The surface this nanobody covers is a mostly helical patch on an ester cyclase from Pseudomonadota. Alanines and leucines form a shallow, nonpolar floor, accompanied by a glutamine, a histidine, acidic side chains and a lysine from a strand.

Target sequence: MSQPGNATANSHRALIQQAFALQNAHEADALAALHAPDSVFQDIPLQAFPNGHEEMKTLWRDTWASLSNFTMDPDFIIADETGGAASFTMSGTHTGDFPGYPATGNTFSLKGASVIRIVDGKIVEWIDYWSTGDLEQQLQAR

Starting nanobody (VHH): EVQLVESGGGLVQAGGSLRLSCVASGITSSSPLMAWYRQPPGNERDWVATILGSETFYADSVKGRFTVSRDNAKNTLYLQMNSLEPEDTATYYCWDKSYGIWGQGTLVTVSS

The predicted pose of the binder on its target:
């Protein structure tokens, strides 16, 4: 369903999809360019709160180096004039020392969500939520 | 065995235009993700533009002036540079994510 007010919402949904695509392509420079210079990125379960584009790119690159084939595949994206939200499945293989866990070699697949705010076509806030308990359970070898 | 060769650099007056080409050889399939970077004299390599499938992304400093595109039939990535400024002076490098390789670069000098 498309209405005049939904043109902005459609562009915001597309921006969120592009961000997931760039994250999954592991393209830090292009992904950061979707963010305003003072954008707030937070990964709540990791308590990761990078300050500015360079720290955001460092966090992302470190994550991708530690988790082989890491992806966050969105299942559901909604958006409005102010931003949006997405649910996703994140997965990968734990091949490097990720915060709190020496490499285990185990794969994981778990659900999470993102809350996003967008101003003037740039992401100004992106906050990720997922369960450390679910991750810990999957990283334990049996 | 996969190689990227950039061309099209040179000396140009401020306000002018150049088109850079990056030809990939030895590939078996087109890469969905390629990019342009540049290294100004005496400085670190900076990101310029990325193409991912049909989507394009640009550094703020070049947005509106530069356009990245590609011709998959020719395995060629392009960078159209308009309204060039002296600050655009750099060696421009092509990068291919799928093969993890860089070209050797092409020098662009913009004189005032």
């Amino acid at each position: 369903m498309s209405q005049p007010g939904n043109a902005t919402a459609n562009s915001h949904r597309a921006l969120i999809q592009q961000a997931f695509a760039l994250q999954n392509a592991h393209e830090a420079d292009a992904l950061a360019a979707l963010h305003a210079p003072d954008s707030v990125f937070q990964d709540i379960p990791l308590q990761a709160f990078p300050n500015g584009h360079e720290e955001m790119k460092t966090l992302w690159r470190d994550t991708w180096a530690s988790l082989s084939n890491f992806t966050m595949d969105p299942d559901f994206i909604i958006a409005d004039e102010t931003g949006g939200a997405a649910s996703f499945t994140m997965s990968g293989t734990h091949t490097g020392d990720f915060p709190g866990y020496p490499a285990t070699g185990n794969t994981f697949s778990l659900k999470g969500a993102s809350v996003i705010r967008i101003v003037d076509g740039k992401i100004v806030e992106w906050i990720d939520y997922w369960s450390t308990g679910d991750l810990e359970q999957q990283l334990q070898a049996r | 065995e996969v190689q990227l060769v950039e061309s099209g650099g040179g000396l140009v007056q401020a306000g002018g235009s150049l088109r850079l080409s990056c030809v990939a050889s030895g590939i078996t399939s087109s890469s969905p993700l390629m990019a342009w970077y540049r290294q100004p004299p005496g400085n670190e390599r900076d990101w310029v533009a990325t193409i991912l499938g049909s989507e394009t992304f640009y550094a703020d400093s070049v947005k509106g002036r530069f356009t990245v595109s590609r011709d998959n039939a020719k395995n060629t990535l392009y960078l159209q540079m308009n309204s060039l400024e002296p600050e655009d002076t750099a060696t421009y490098y092509c990068w291919d994510k799928s093969y993890g390789i860089w070209g050797q670069g092409t020098l662009v000098t913009v004189s005032s």

Residues are numbered sequentially along each chain, not by an antibody scheme. Every structure and effect on binding described here comes from computation, not experiment.

At the start, the binder's CDR2 lies across the helical patch, with L52 against target A21 and A25, and F57 against target Q18, L22, A30 and L34. The framework also takes part: binder W47 rests on target D29, A30 and A33, Y37 hydrogen-bonds to target D29, and D60 forms a salt bridge with target K122. Each design makes substitutions in the binder and is compared with the parent, meaning the best design so far.

Is there any binding penalty from L52I, in CDR2?

Result: Yes, a large predicted penalty. The leucine sits against target A21 and A25, whereas the isoleucine design cannot be placed on the target with confidence. The two side chains have the same size and similar hydrophobicity, so shape is the likely issue. Isoleucine branches right next to the backbone, which may spoil the fit against the alanines or disturb the loop.

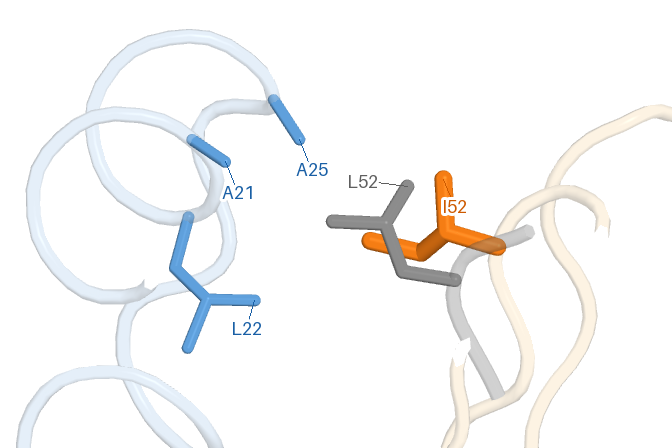
L52I is shown near target A21, L22 and A25, with the old side chain in gray, the new one in orange and the target's residues in blue. Throughout, dashed lines are the polar contacts of just the one model drawn; the text counts only contacts that most of the models share.

Is the F57L variant, altered in CDR2, a weaker or stronger partner for the target?

Result: Much weaker, the prediction suggests. F57 spans target Q18, L22, A30 and L34, and with leucine no reliable binding arrangement emerges. A broad aromatic ring probably bridges these residues in a way that a smaller aliphatic side chain cannot.

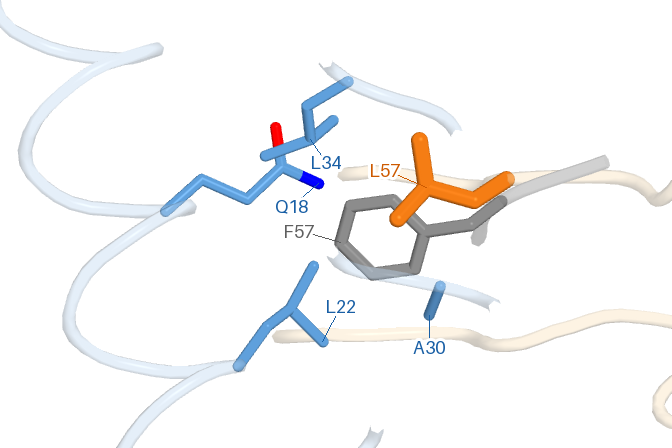
F57L is shown with target Q18, L22, A30 and L34.

Do E55K and Y58I, together in CDR2, impair binding to the target?

Result: Yes, predicted binding is severely impaired. In the parent, E55 hydrogen-bonds to target Q18 and Y58 only grazes target A33. The variant has no dependable modelled complex. Either the charge reversal or the loss of the aromatic ring next to F57 could be responsible, and this design cannot separate them.

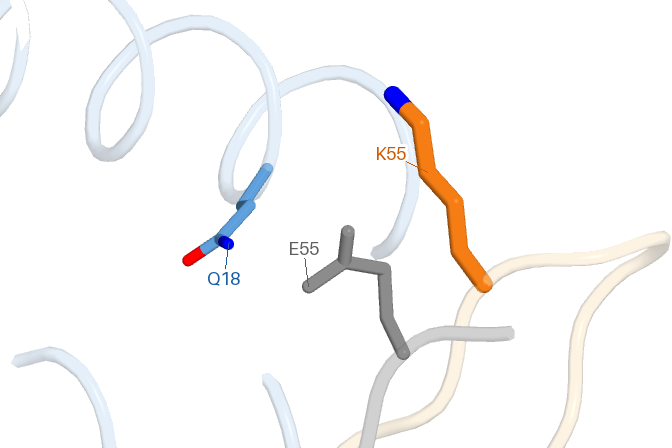
E55K is shown beside target Q18.

Does L33R, in CDR1, carry a binding penalty?

Result: Yes, and it is computed to be large. L33 lies against target E27, so an arginine might seem a natural salt-bridge partner, yet the model no longer settles on a position for the binder. The site may lack room for a long, charged side chain, even with an opposite charge nearby.

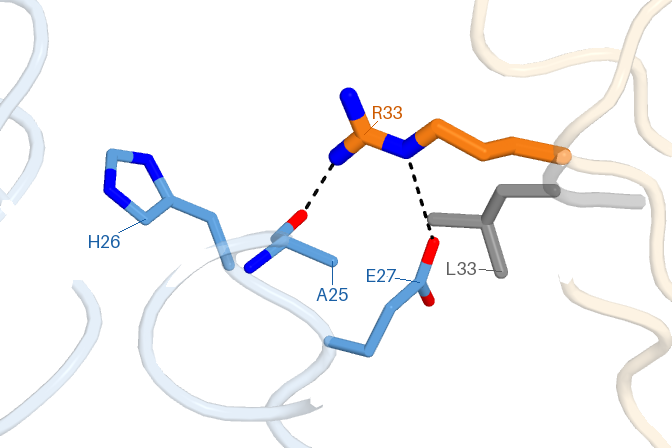
L33R is shown with target A25, H26 and E27.

Does P32E, in CDR1, make the binder a weaker or stronger partner?

Result: Stronger, according to the prediction. Neither the proline nor the glutamate keeps a steady contact with the target, so contacts do not explain the gain. Replacing proline frees the backbone and might help CDR1 position the neighboring L33. P32E is carried forward in the new parent.

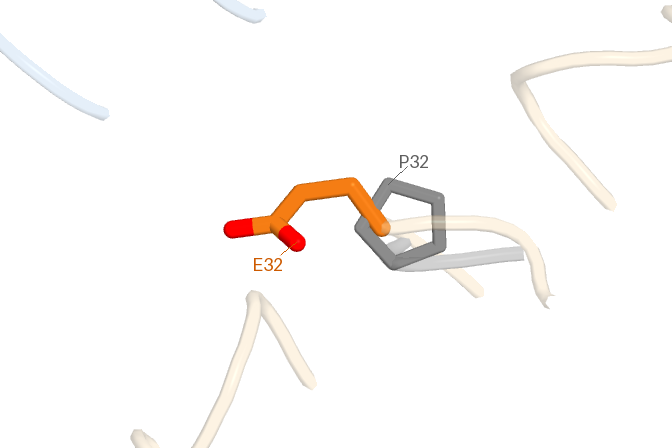
P32E is shown with no target residue close enough to draw.

Is binding impaired by E55N in CDR2 combined with W95K in CDR3?

Result: Yes, heavily in the model. E55 packs against target Q18 and hydrogen-bonds to it, while asparagine scarcely reaches it. W95 brushes target E27, and the lysine makes no lasting contact. Losing a large aromatic residue at the base of CDR3 could unsettle the binder itself, but neither substitution can be blamed individually.

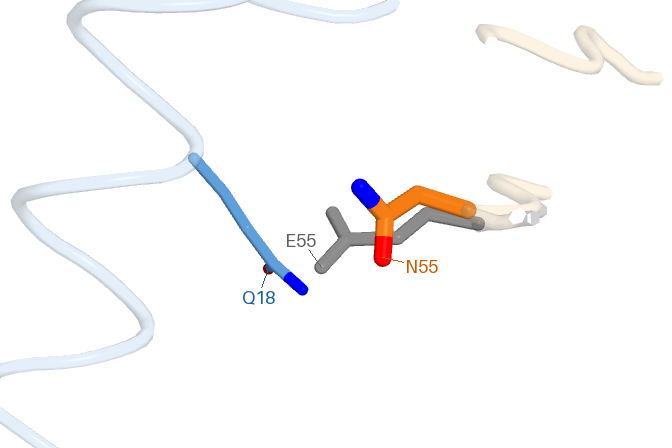
E55N is shown next to target Q18.

Is there any penalty from E55L, in CDR2?

Result: None is predicted, and no bonus either. Leucine gives up the hydrogen bond to target Q18 and only skims that residue, while binder T50 picks up packing against target E27. The hydrogen bond thus seems dispensable, which suggests that its loss alone does not explain the earlier paired substitutions. The parent keeps E55.

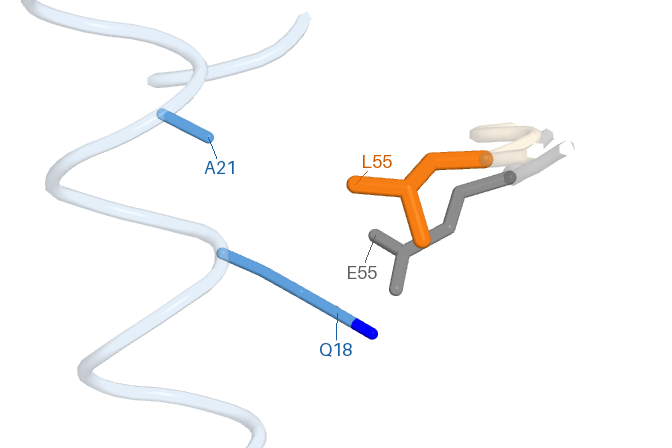
E55L is shown with target Q18 and A21.

Is the variant with L33F in CDR1 and L52F in CDR2 a weaker or stronger partner?

Result: Far weaker, as modelled. In this parent, L33 rests on target E27 and L52 on target A21 and L22. With both phenylalanines, the binder's placement becomes uncertain. The rings preserve hydrophobicity but add bulk, and either or both may crowd the interface.

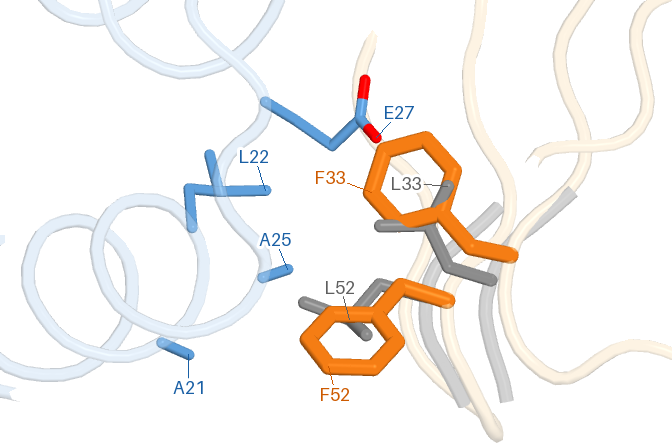
L52F and L33F are shown with target A21, L22, A25 and E27.

Do T28P in CDR1 and Y99H in CDR3 impair binding?

Result: No, they improve predicted binding. Neither position holds a steady contact with the target, before or after. Elsewhere, binder T50 gains packing against target E27, and binder K97 against target H26. This suggests an indirect adjustment of the loops, though it cannot be credited to either substitution alone. Both join P32E in the new parent.

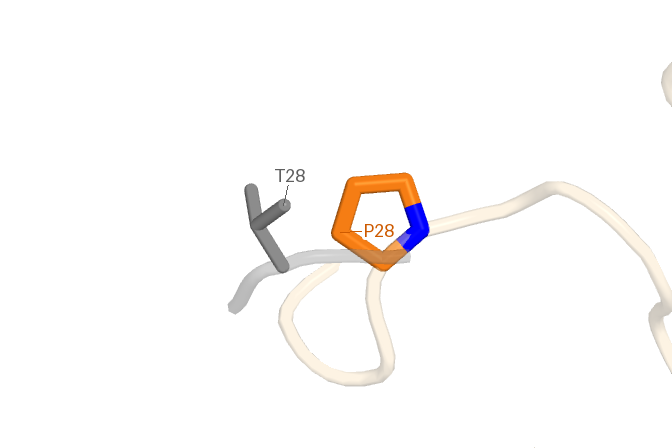
T28P is shown without target residues, as none lies near enough.

Is there a binding cost to T50P, in CDR2?

Result: Yes, a steep computed cost. T50 both packs against target E27 and hydrogen-bonds to it in this parent, and the proline design yields no trustworthy complex. Proline removes the hydroxyl, but it also lacks a backbone NH and restricts the chain. It may therefore distort the segment leading to L52 and F57.

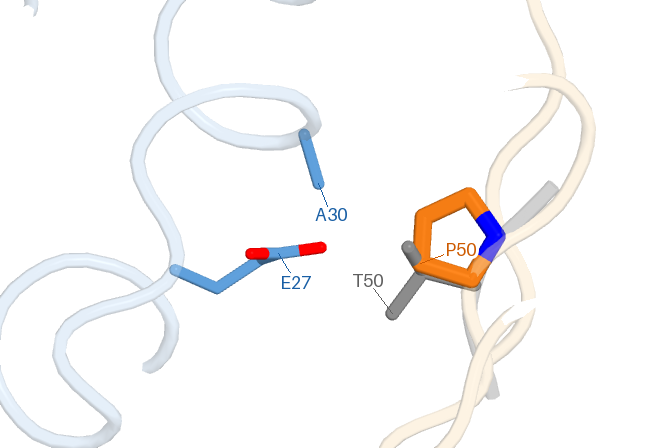
T50P is shown near target E27 and A30, with the variant laid onto the earlier design's pose.

With L52R and E55H in CDR2, is the binder a weaker or stronger partner?

Result: Much weaker, by prediction. L52 covers target A21 and A25, while E55 by now makes only glancing contact with target Q18. The variant cannot be positioned reliably. Alanines offer nothing to offset a buried charge, making arginine a plausible cause, although the histidine may contribute too.

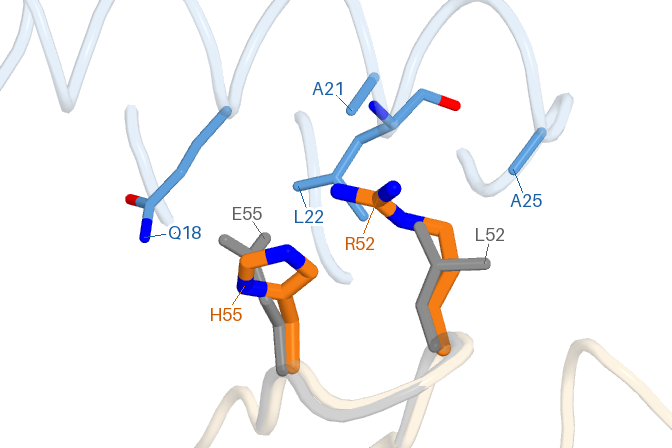
L52R and E55H are shown with target Q18, A21, L22 and A25, the variant being overlaid on the earlier design's pose.

Does L33V, in CDR1, impair binding of this nanobody?

Result: No, modelled binding improves. Valine packs against target E27 just as leucine does. Binder T50 loses its hydrogen bond to E27, but binder K97 now lies against that glutamate and forms a salt bridge with it. The shorter side chain may make room for this pairing, which would also fit the poor showing of the bulkier arginine and phenylalanine designs. L33V is carried forward in the new parent.

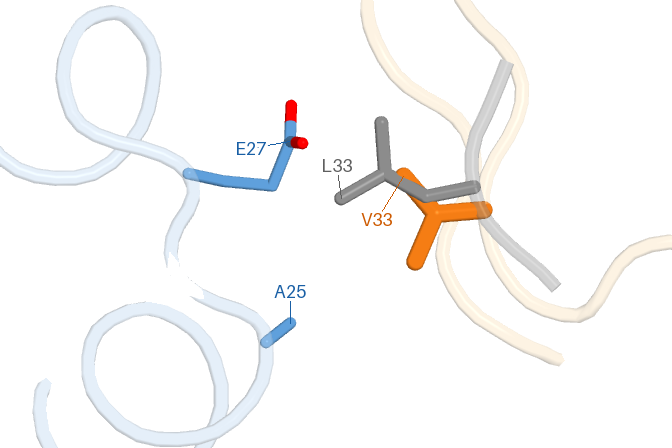
L33V is shown with target A25 and E27.

Is there any penalty from pairing L52V with F57P in CDR2?

Result: Yes, a large one is expected. L52 sits on target A21 and A25, and F57 on target Q18, L22 and A30. With both replaced, the model finds no convincing way to bind. Each substitution removes nonpolar surface, and proline also constrains the backbone, but their separate shares are unknown.

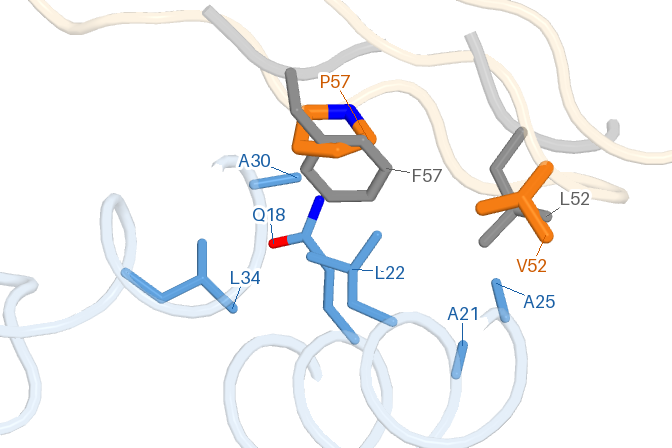
F57P and L52V are shown with target Q18, A21, L22, A25, A30 and L34.

Is the variant with S30I and E32L, both in CDR1, a weaker or stronger partner?

Result: Far weaker, the computation indicates. Neither position touches the target consistently in parent or variant, so the contacts offer no explanation. Replacing polar residues with hydrophobic ones may change the loop's preferred shape, and either substitution could be the cause.

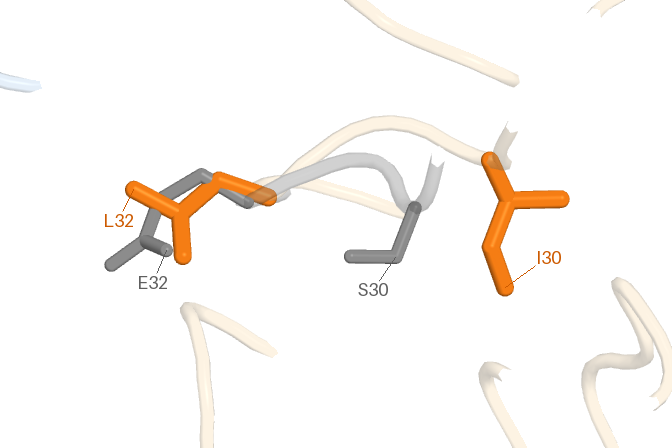
S30I and E32L are shown with no target residue within drawing range.

Does L52T, in CDR2, impair binding?

Result: Yes, predicted binding falls sharply. Leucine packs against target A21 and A25, whereas threonine only grazes target L22 and A25. Binder V33 gains contact with target A25, but binder F57 loses target A30. Threonine is shorter, more polar and, like isoleucine, branched beside the backbone, so it probably cannot reproduce leucine's fit. The parent stays unchanged.

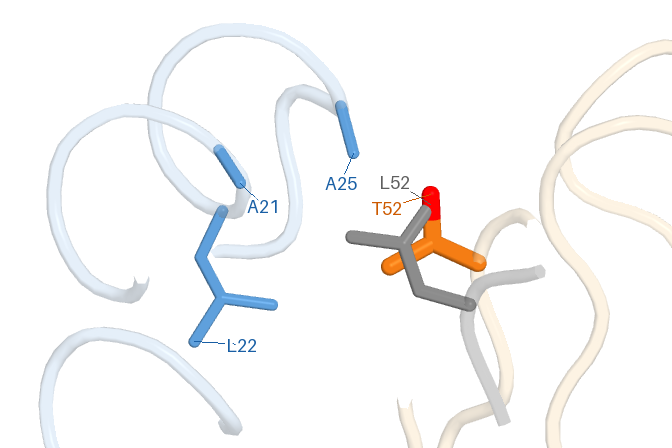
L52T is shown with target A21, L22 and A25.

The best design overall carries T28P, P32E, L33V and Y99H. Its predicted binding is far better than that of the starting nanobody, and its interface is modelled with confidence.

Final sequence: EVQLVESGGGLVQAGGSLRLSCVASGIPSSSEVMAWYRQPPGNERDWVATILGSETFYADSVKGRFTVSRDNAKNTLYLQMNSLEPEDTATYYCWDKSHGIWGQGTLVTVSS

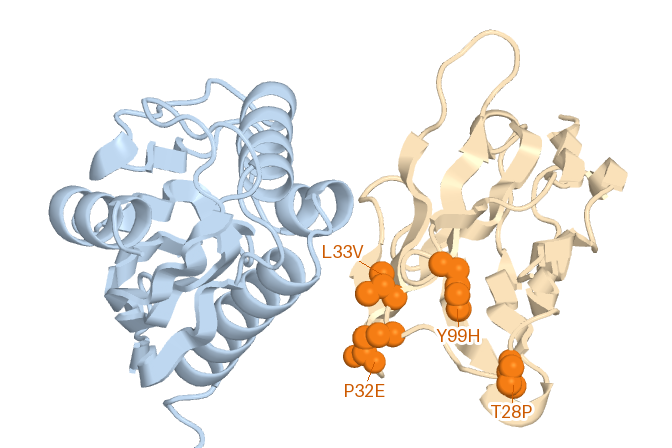
The whole final complex is shown with the target in pale blue, the binder in pale orange and the side chains that differ from the start as orange spheres.

Against this target, the predictions favor a closely fitted nonpolar CDR2, with leucine at binder position 52 over target A21 and A25, and phenylalanine at 57 over target Q18, L22 and A30. At binder position 33 they favor the small, nonpolar valine against target E27, alongside binder K97, which forms a salt bridge with E27 and hydrogen-bonds to the backbone of target H26. The framework supplies W47 on target D29, A30 and A33, the Y37 hydrogen bond to target D29, and the D60 salt bridge to target K122, although none of these is tested by substitution.

Binder position 55 accepts leucine as well as glutamate. Away from direct contact, the predictions favor E32 and the pairing of P28 with H99. They argue against replacing L52 or F57, even conservatively, and against arginine at 33, proline at 50, and hydrophobic residues at 30 and 32 together.